Side-chain replacements in a minibinder against a transglycosylase SLT domain-containing protein

The target was a transglycosylase SLT domain-containing protein from an Acetobacteraceae bacterium.

Target sequence: MTGTLLAVAEILRLVDACATAYPVVREAPRLEAAYVAQSESGRQRFAVGVNEDRARGLPAESWTFEREVEAVAFVRRKLAEGRKVDAGLMQITGANWTAYGLTLGNLFDPGANICAGARILGEAYQLRRQARCVYNAGPRRPDCTTGYPERIEAVGPAVRAALANEAPAPAAIPAPPAPPAPRRALAAFQRVRPVPRSEIPASIEAPAGELPTRLVKGAE

Starting binder sequence: SDDLSDDEKLKLLKEFLKIFKEFLKNYKETDKINKETGEKLFKIIEKLGKDFVIEFAKFYVTPLQIQIIKWIYELFSDEGKEELEDYLN

Predicted starting complex, target first:
Amino acid sequence: MTGTLLAVAEILRLVDACATAYPVVREAPRLEAAYVAQSESGRQRFAVGVNEDRARGLPAESWTFEREVEAVAFVRRKLAEGRKVDAGLMQITGANWTAYGLTLGNLFDPGANICAGARILGEAYQLRRQARCVYNAGPRRPDCTTGYPERIEAVGPAVRAALANEAPAPAAIPAPPAPPAPRRALAAFQRVRPVPRSEIPASIEAPAGELPTRLVKGAE
Amino acid sequence: SDDLSDDEKLKLLKEFLKIFKEFLKNYKETDKINKETGEKLFKIIEKLGKDFVIEFAKFYVTPLQIQIIKWIYELFSDEGKEELEDYLN
């Protein structure tokens, strides 16, 4: 069944495919993305989190949809309301979508979403010892006060059991297209004129700024 | 400033990346910031402009490392001065 729940084996296959284009993915343990997907979304493709907005007194929300069109419409509505949104299997926050190759058009595609999350995890492992906290709360926080590493650890046995019981040759979900290889900036600099600090081209999503915050569970 | 030639800018960007690698190594090993390398990075960002440094660094470093560059610019500014002490080695 490939509806809304993704098999653990499919997650691992998509992580492996992502790693061919982004070797940083291998900095994290191979199962880490499956643990994160289990903890963040229950491995549901169309999971959407809405962060608490304390300035307006709006609580956090957590939704799972049956259809992509419903999830996308909900995300569009929450973005128009000025809310911060975490999307999909890996709960990727809106501030990181562009940096990791996500758009509203592929946000809920398992390959694109898993690859984005796997890249963030690998980069977090590259950056600090407390990589799970980096995934949850960003690279600037030296402490790990949310209990997130414990939540990830707690899903481990269930994820490993699910993997052991899955069919050995799952139906293939097409691998995502290889992301573009990074370009050497120095060569590009010699050919590219500086971009003016004019208005941001058409992107309406929040600009890249802070590392993703985790799906908020701490309202109240 | 606009007084820098393209060759001078490129030299500063190469220096920035070298020092940033040292900064990141220390950060990974200690969860703390080395003040000397942070100050050197901040001064280069001031000379070249934050947006210019970030657009160039995107070709060489990961998106999480870009967020660290932005953080350095914030912490070593006058506005970040008090918070900076919490992160020093």

All structures and changes in binding described here were predicted by computation, and none was observed experimentally.

The first candidate carried K70F in binder helix 4, where the lysine only grazed target R140. Predicted binding was essentially unchanged, and the starting design remained the baseline. F70 found no lasting partner, suggesting that this position contributed little.

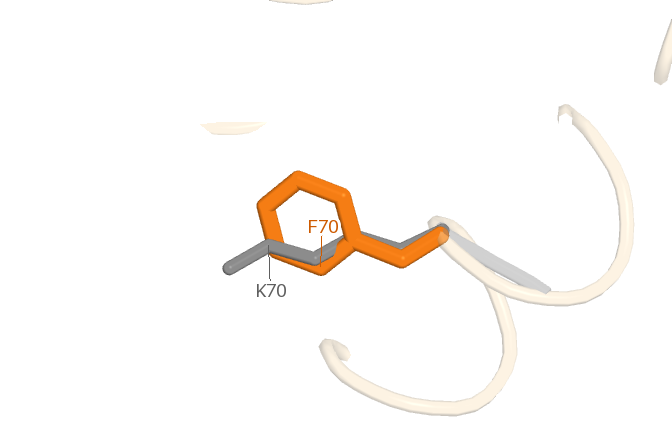
K70F, with the old side chain in gray and the new in orange; target residues, blue in the close-ups, are too distant to appear here. These views use one predicted model apiece and draw its polar contacts as dashes; the discussion ignores those that don't recur across predictions.

L64V altered a helix 4 leucine that lay against target E123 and A124 and hydrogen-bonded to E123 through its backbone. The replacement was predicted to weaken binding greatly and was discarded. No reliable binding arrangement emerged. Valine, shorter and branched close to the backbone, may have left this site underfilled.

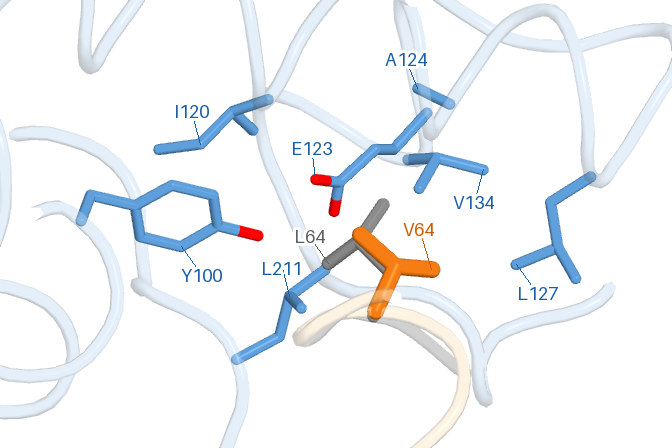
L64V overlaid on the baseline pose, with target I120, E123, A124, L127 and V134.

In binder helix 3, Y60F removed the hydroxyl from a tyrosine resting on target A185. Predicted binding stayed about level, and the baseline was kept. The binder shifted so that F60 met target P182, while binder F59 left target R183. One nonpolar contact appeared to substitute for another.

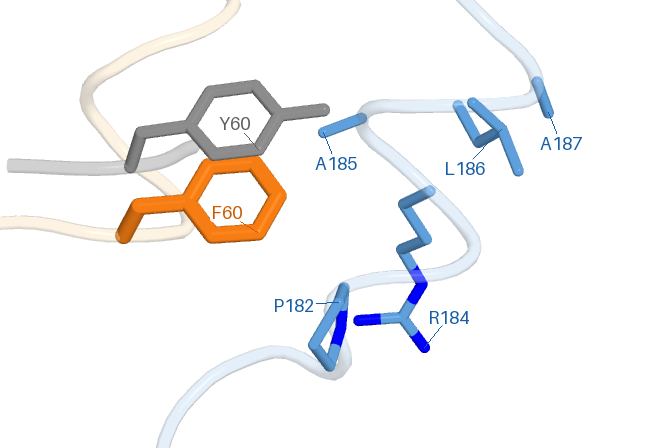
Y60F beside target P182 and R184 to A187.

P63V replaced the proline at the start of binder helix 4, which sat against target A99 and Y100. Predicted binding was much weaker, and the proline was retained. The complex could not be modelled with confidence. Proline restrains the backbone and suits a helix's first turn, a role valine probably could not fill.

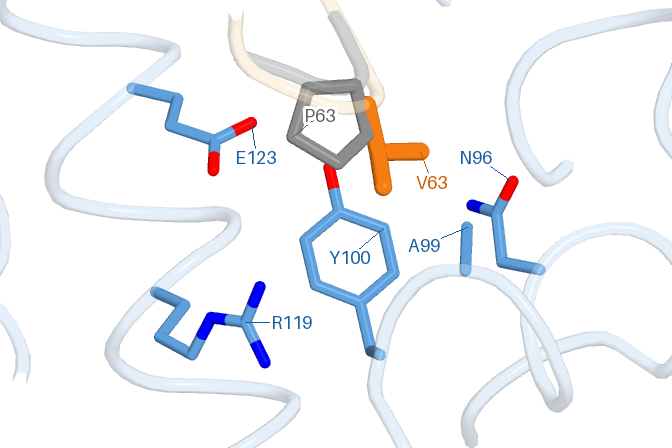
P63V overlaid on the baseline pose, near target N96, A99, Y100 and E123.

P63I put a larger branched side chain at the same contact with target A99 and Y100. This too was predicted to weaken binding sharply and was rejected. Again there was no dependable pose, so extra hydrophobic bulk apparently did not compensate for losing the ring.

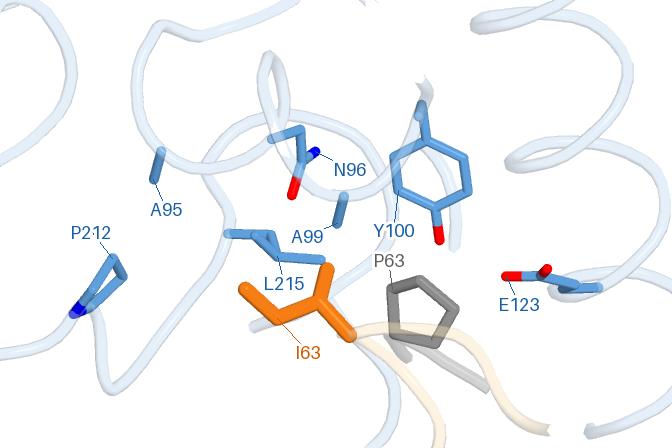
P63I near target N96, A99, Y100 and E123.

The next candidate, W71R, changed the helix 4 tryptophan that lay against target R140. Predicted binding became far weaker, leaving the baseline in place. The binder had no well-defined position. An aromatic face can interact favorably with arginine's positive charge, whereas a second arginine would probably repel it.

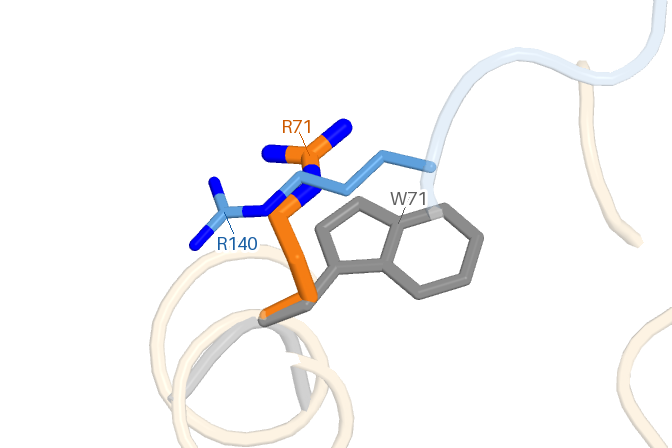
W71R overlaid on the baseline pose, with target R140.

F52Q made a polar residue of the helix 3 phenylalanine that contacted target F189. Predicted binding hardly moved, and the replacement was not adopted. Q52 held no target contact, and binder L10 and D31 lost their links to target F189 and R129, respectively. These contacts seemed dispensable in this setting.

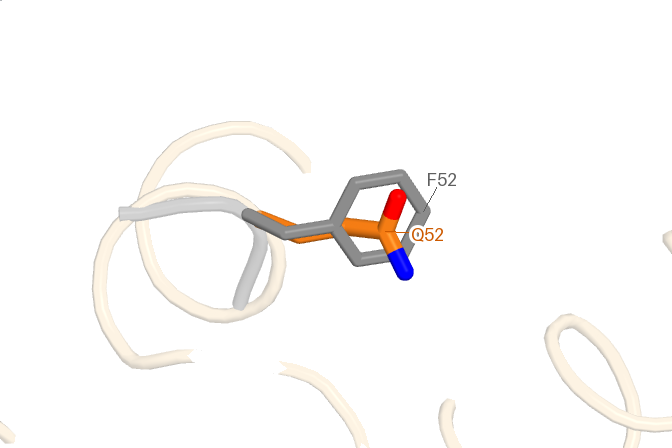
F52Q, with no target residue near enough to be drawn.

One candidate combined L10K, D31M, F56G and W71F. Binder L10 in helix 1 had touched target F189, loop residue D31 had formed salt bridges with target R128 and R129, F56 in helix 3 had contacted target A185 and F189, and W71 had faced target R140. The combination was predicted to weaken binding severely and was dropped. It gave no credible pose. Lost charge pairing, reduced nonpolar surface and a glycine within a helix were all plausible causes, but could not be separated.

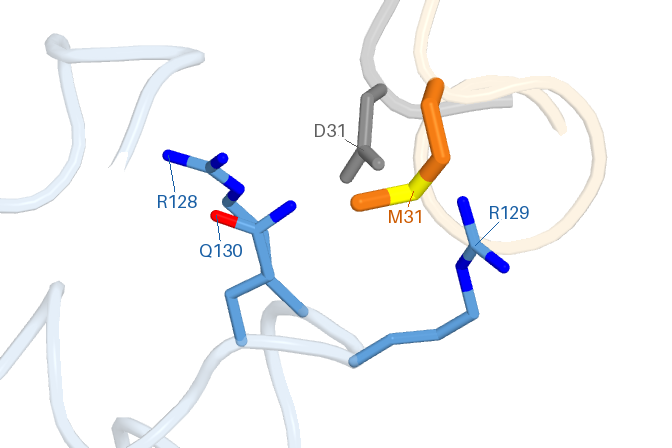
D31M overlaid on the baseline pose, with target R128, R129 and Q130.

Y27F altered a helix 1 tyrosine that lay against target L127 and R128 and hydrogen-bonded to the backbone of target P139. Predicted binding was stronger, and this candidate became the baseline. F27 kept only the R128 contact, but in the shifted pose binder K28 gained hydrogen bonds to the backbone of target Y125 and, through its own backbone, to target R129. Removing the hydroxyl may have freed helix 1 to settle more favorably.

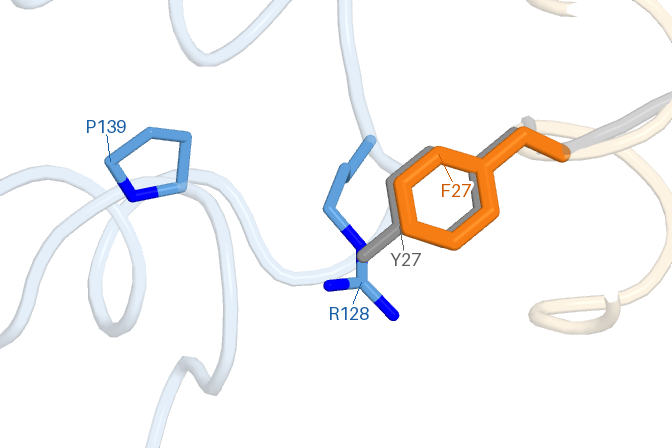
Y27F with target R128 and P139.

K14L, also in binder helix 1, replaced a lysine with no persistent target contact. It was predicted to strengthen binding and was carried forward alongside Y27F. L14 likewise had no stable partner, and binder K28 lost its contact with target R128, so the contacts did not explain the gain. Leucine may have stabilized the binder's own fold.

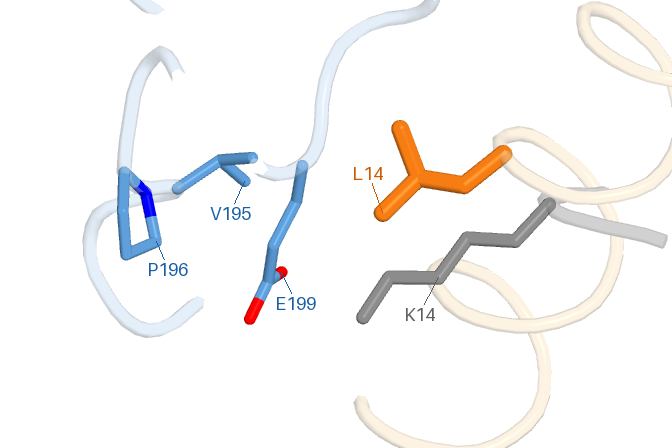
K14L with target V195, P196 and E199.

In binder helix 5, E83Y replaced a glutamate that formed a salt bridge with target R141 in the baseline. Predicted binding was weaker, so the glutamate stayed. Y83 made no lasting contact, and binder D31 and F56 parted from target Q130 and L186, respectively, although binder F27 reached target L127. Loss of the charge pair was the likeliest cause.

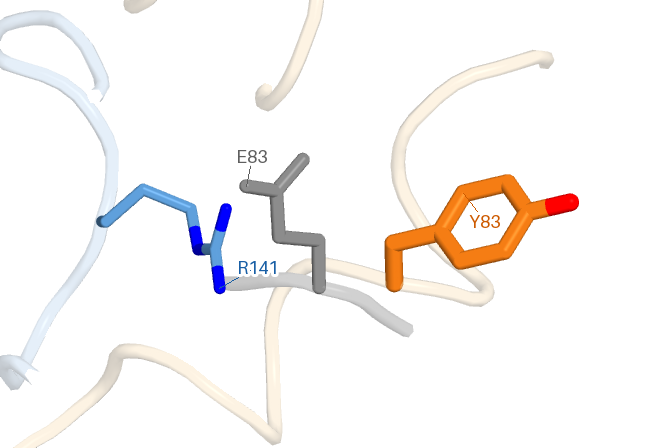
E83Y with target R141.

E29L changed a helix 1 glutamate that only brushed target R129. Predicted binding proved far weaker, and the candidate was set aside. L29 remained just as marginal a contact. Binder F27 gained target L127, but binder D31, F52 and F56 lost target Q130, F189 and L186, respectively. A negative charge near this arginine-rich loop may have helped orient the binder without close pairing.

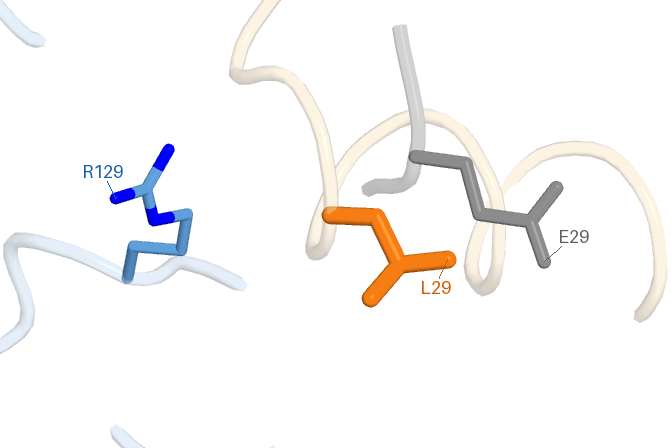
E29L with target R129.

Another candidate combined D7S and K9R in helix 1, L64M in helix 4 and D86N in helix 5. Of the original residues, only L64 engaged the target consistently, touching E123, A124 and P139 and hydrogen-bonding to E123 through its backbone. Together the replacements were predicted to strengthen binding, and all entered the baseline. M64 preserved those interactions and also reached target I120, L127 and V134, while S7, R9 and N86 had no regular partners. Binder F27 gained target L127, and binder F56 lost target L186. The long, flexible methionine plausibly filled a hydrophobic pocket more completely, but its contribution was not isolated.

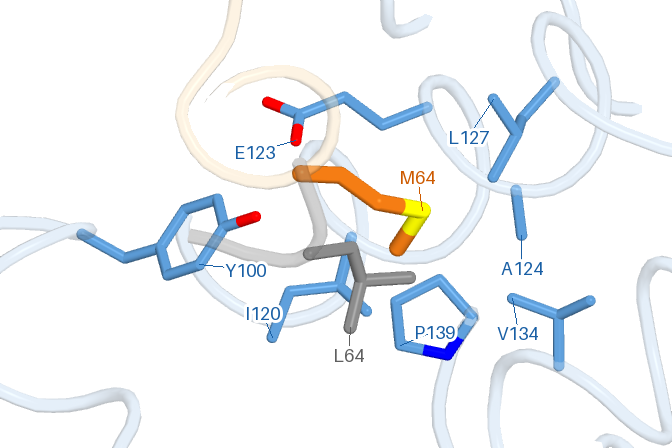
L64M among target Y100, I120, E123, A124, L127, V134 and P139.

P63M placed methionine at the binder proline lying against target A99 and Y100. Predicted binding was markedly weaker, and P63 was kept. No trustworthy pose was obtained. Because an unbranched side chain fared as poorly as valine and isoleucine, proline's compact ring or backbone restraint seemed to matter more than branching.

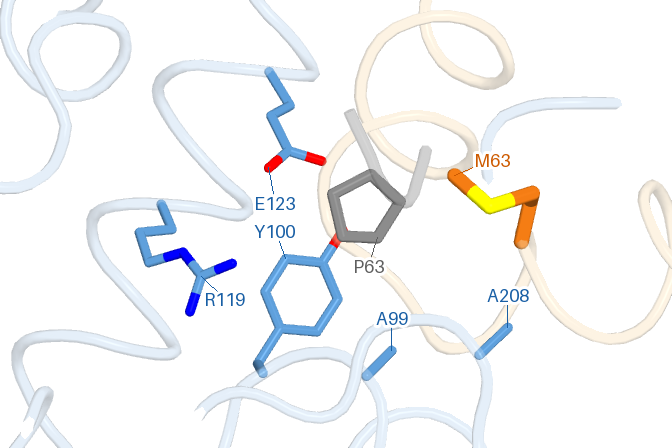
P63M overlaid on the baseline pose, near target A99, Y100, R119 and E123.

L14I, K28T, F59N and E83I were then introduced together. Binder L14 had no consistent target contact, while K28 hydrogen-bonded to the backbone of target Y125 and lay along Q126 and L127. Binder F59 rested on target A185, and E83 paired with target R141. This set was predicted to weaken binding greatly and was not retained. T28 touched only target L127, hydrogen-bonding to its backbone, and I14, N59 and I83 held no contacts. The lost salt bridge echoed E83Y, but no single replacement could be held responsible.

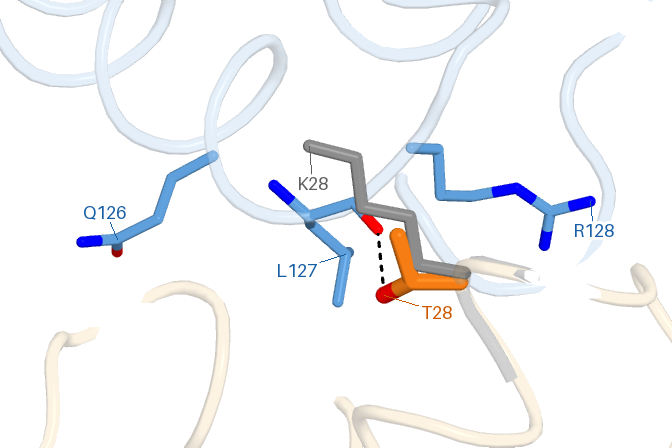
K28T with target Q126, L127 and R128.

L10V shortened the helix 1 leucine that contacted target F189. Predicted binding was weaker, and the baseline stood. V10 no longer held F189, and the shifted pose broke the salt bridge between binder E83 and target R141. Since the F189 contact had also disappeared with F52Q at little cost, the wider displacement may have mattered more.

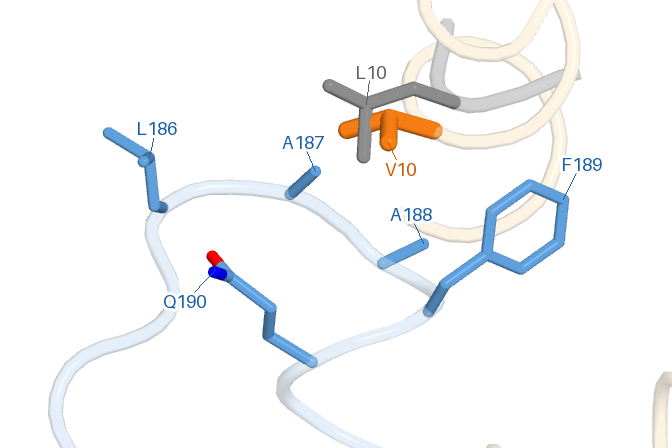
L10V beside target L186 to Q190.

L24F enlarged a helix 1 residue at the very edge of contact with target L127. The replacement was predicted to weaken binding considerably and was discarded. F24 did settle against L127, and binder Y60 met target I204, but binder Q65 lost its hydrogen bond to target Q126. The bulky ring may have pushed the binder out of a better fit.

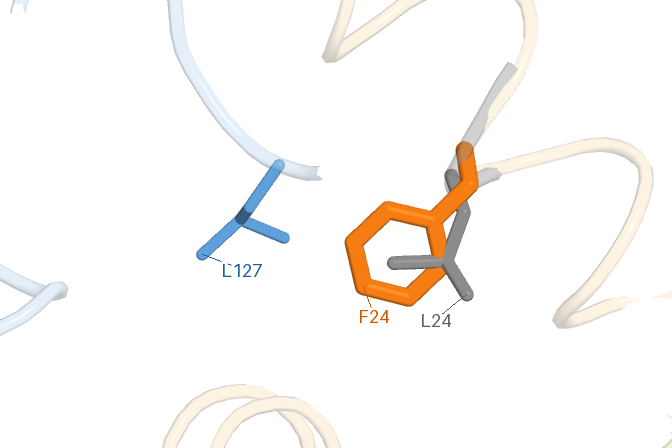
L24F with target L127.

Y60F was revisited in the updated baseline, where the tyrosine contacted target A185 and L186 and hydrogen-bonded to the L186 backbone. Predicted binding was again about the same, and Y60 was retained. F60 moved to target A188, while binder F59 lost target A185. This part of the interface appeared to accept either ring without needing the hydrogen bond.

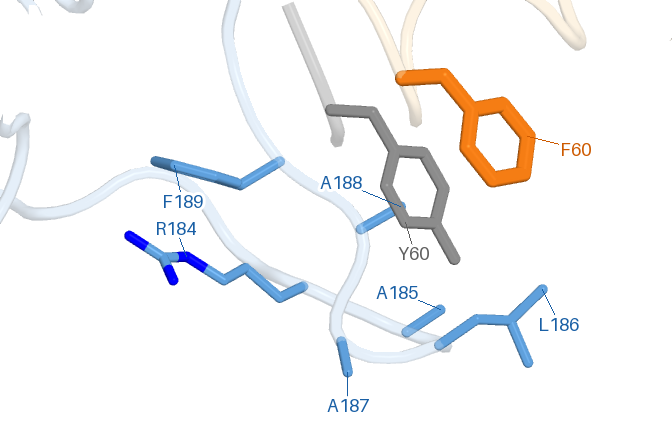
Y60F beside target R184 to F189.

The best design overall carried D7S, K9R, K14L, Y27F, L64M and D86N. Its interface was modelled with confidence, and its predicted binding was far stronger than that of the starting design.

Final binder sequence: SDDLSDSERLKLLLEFLKIFKEFLKNFKETDKINKETGEKLFKIIEKLGKDFVIEFAKFYVTPMQIQIIKWIYELFSDEGKEELENYLN

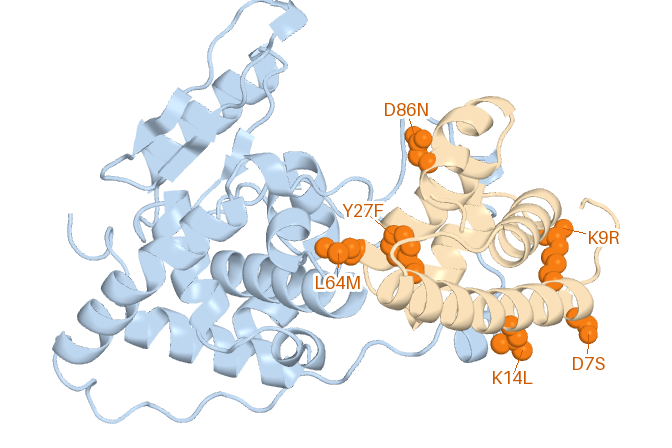
The final complex, with the target in pale blue, the binder in pale orange and the side chains that differ from the start as orange spheres.

The predictions favored an interface centered on binder helix 4. They called for proline at position 63 against target A99 and Y100, and a long hydrophobic side chain at 64 among target I120, A124, L127 and V134, with methionine present in the best design. Tryptophan at 71 suited target R140. Binder Q65, Q67, I68 and E74 also contacted the target but were not varied.

Around that core, the predictions preferred phenylalanine at binder position 27 against target L127 and R128, and leucine at 10 and 14. Acidic residues suited the target's arginines, with binder E29 near R129, D31 at R128 and E83 at R141, although D31 was never tested alone. Positions 52, 60 and 70 tolerated the replacements tried. The predictions argued against replacing P63, putting valine at 10 or 64, adding bulk at 24, placing a positive charge at 71 or removing the acids at 29 and 83.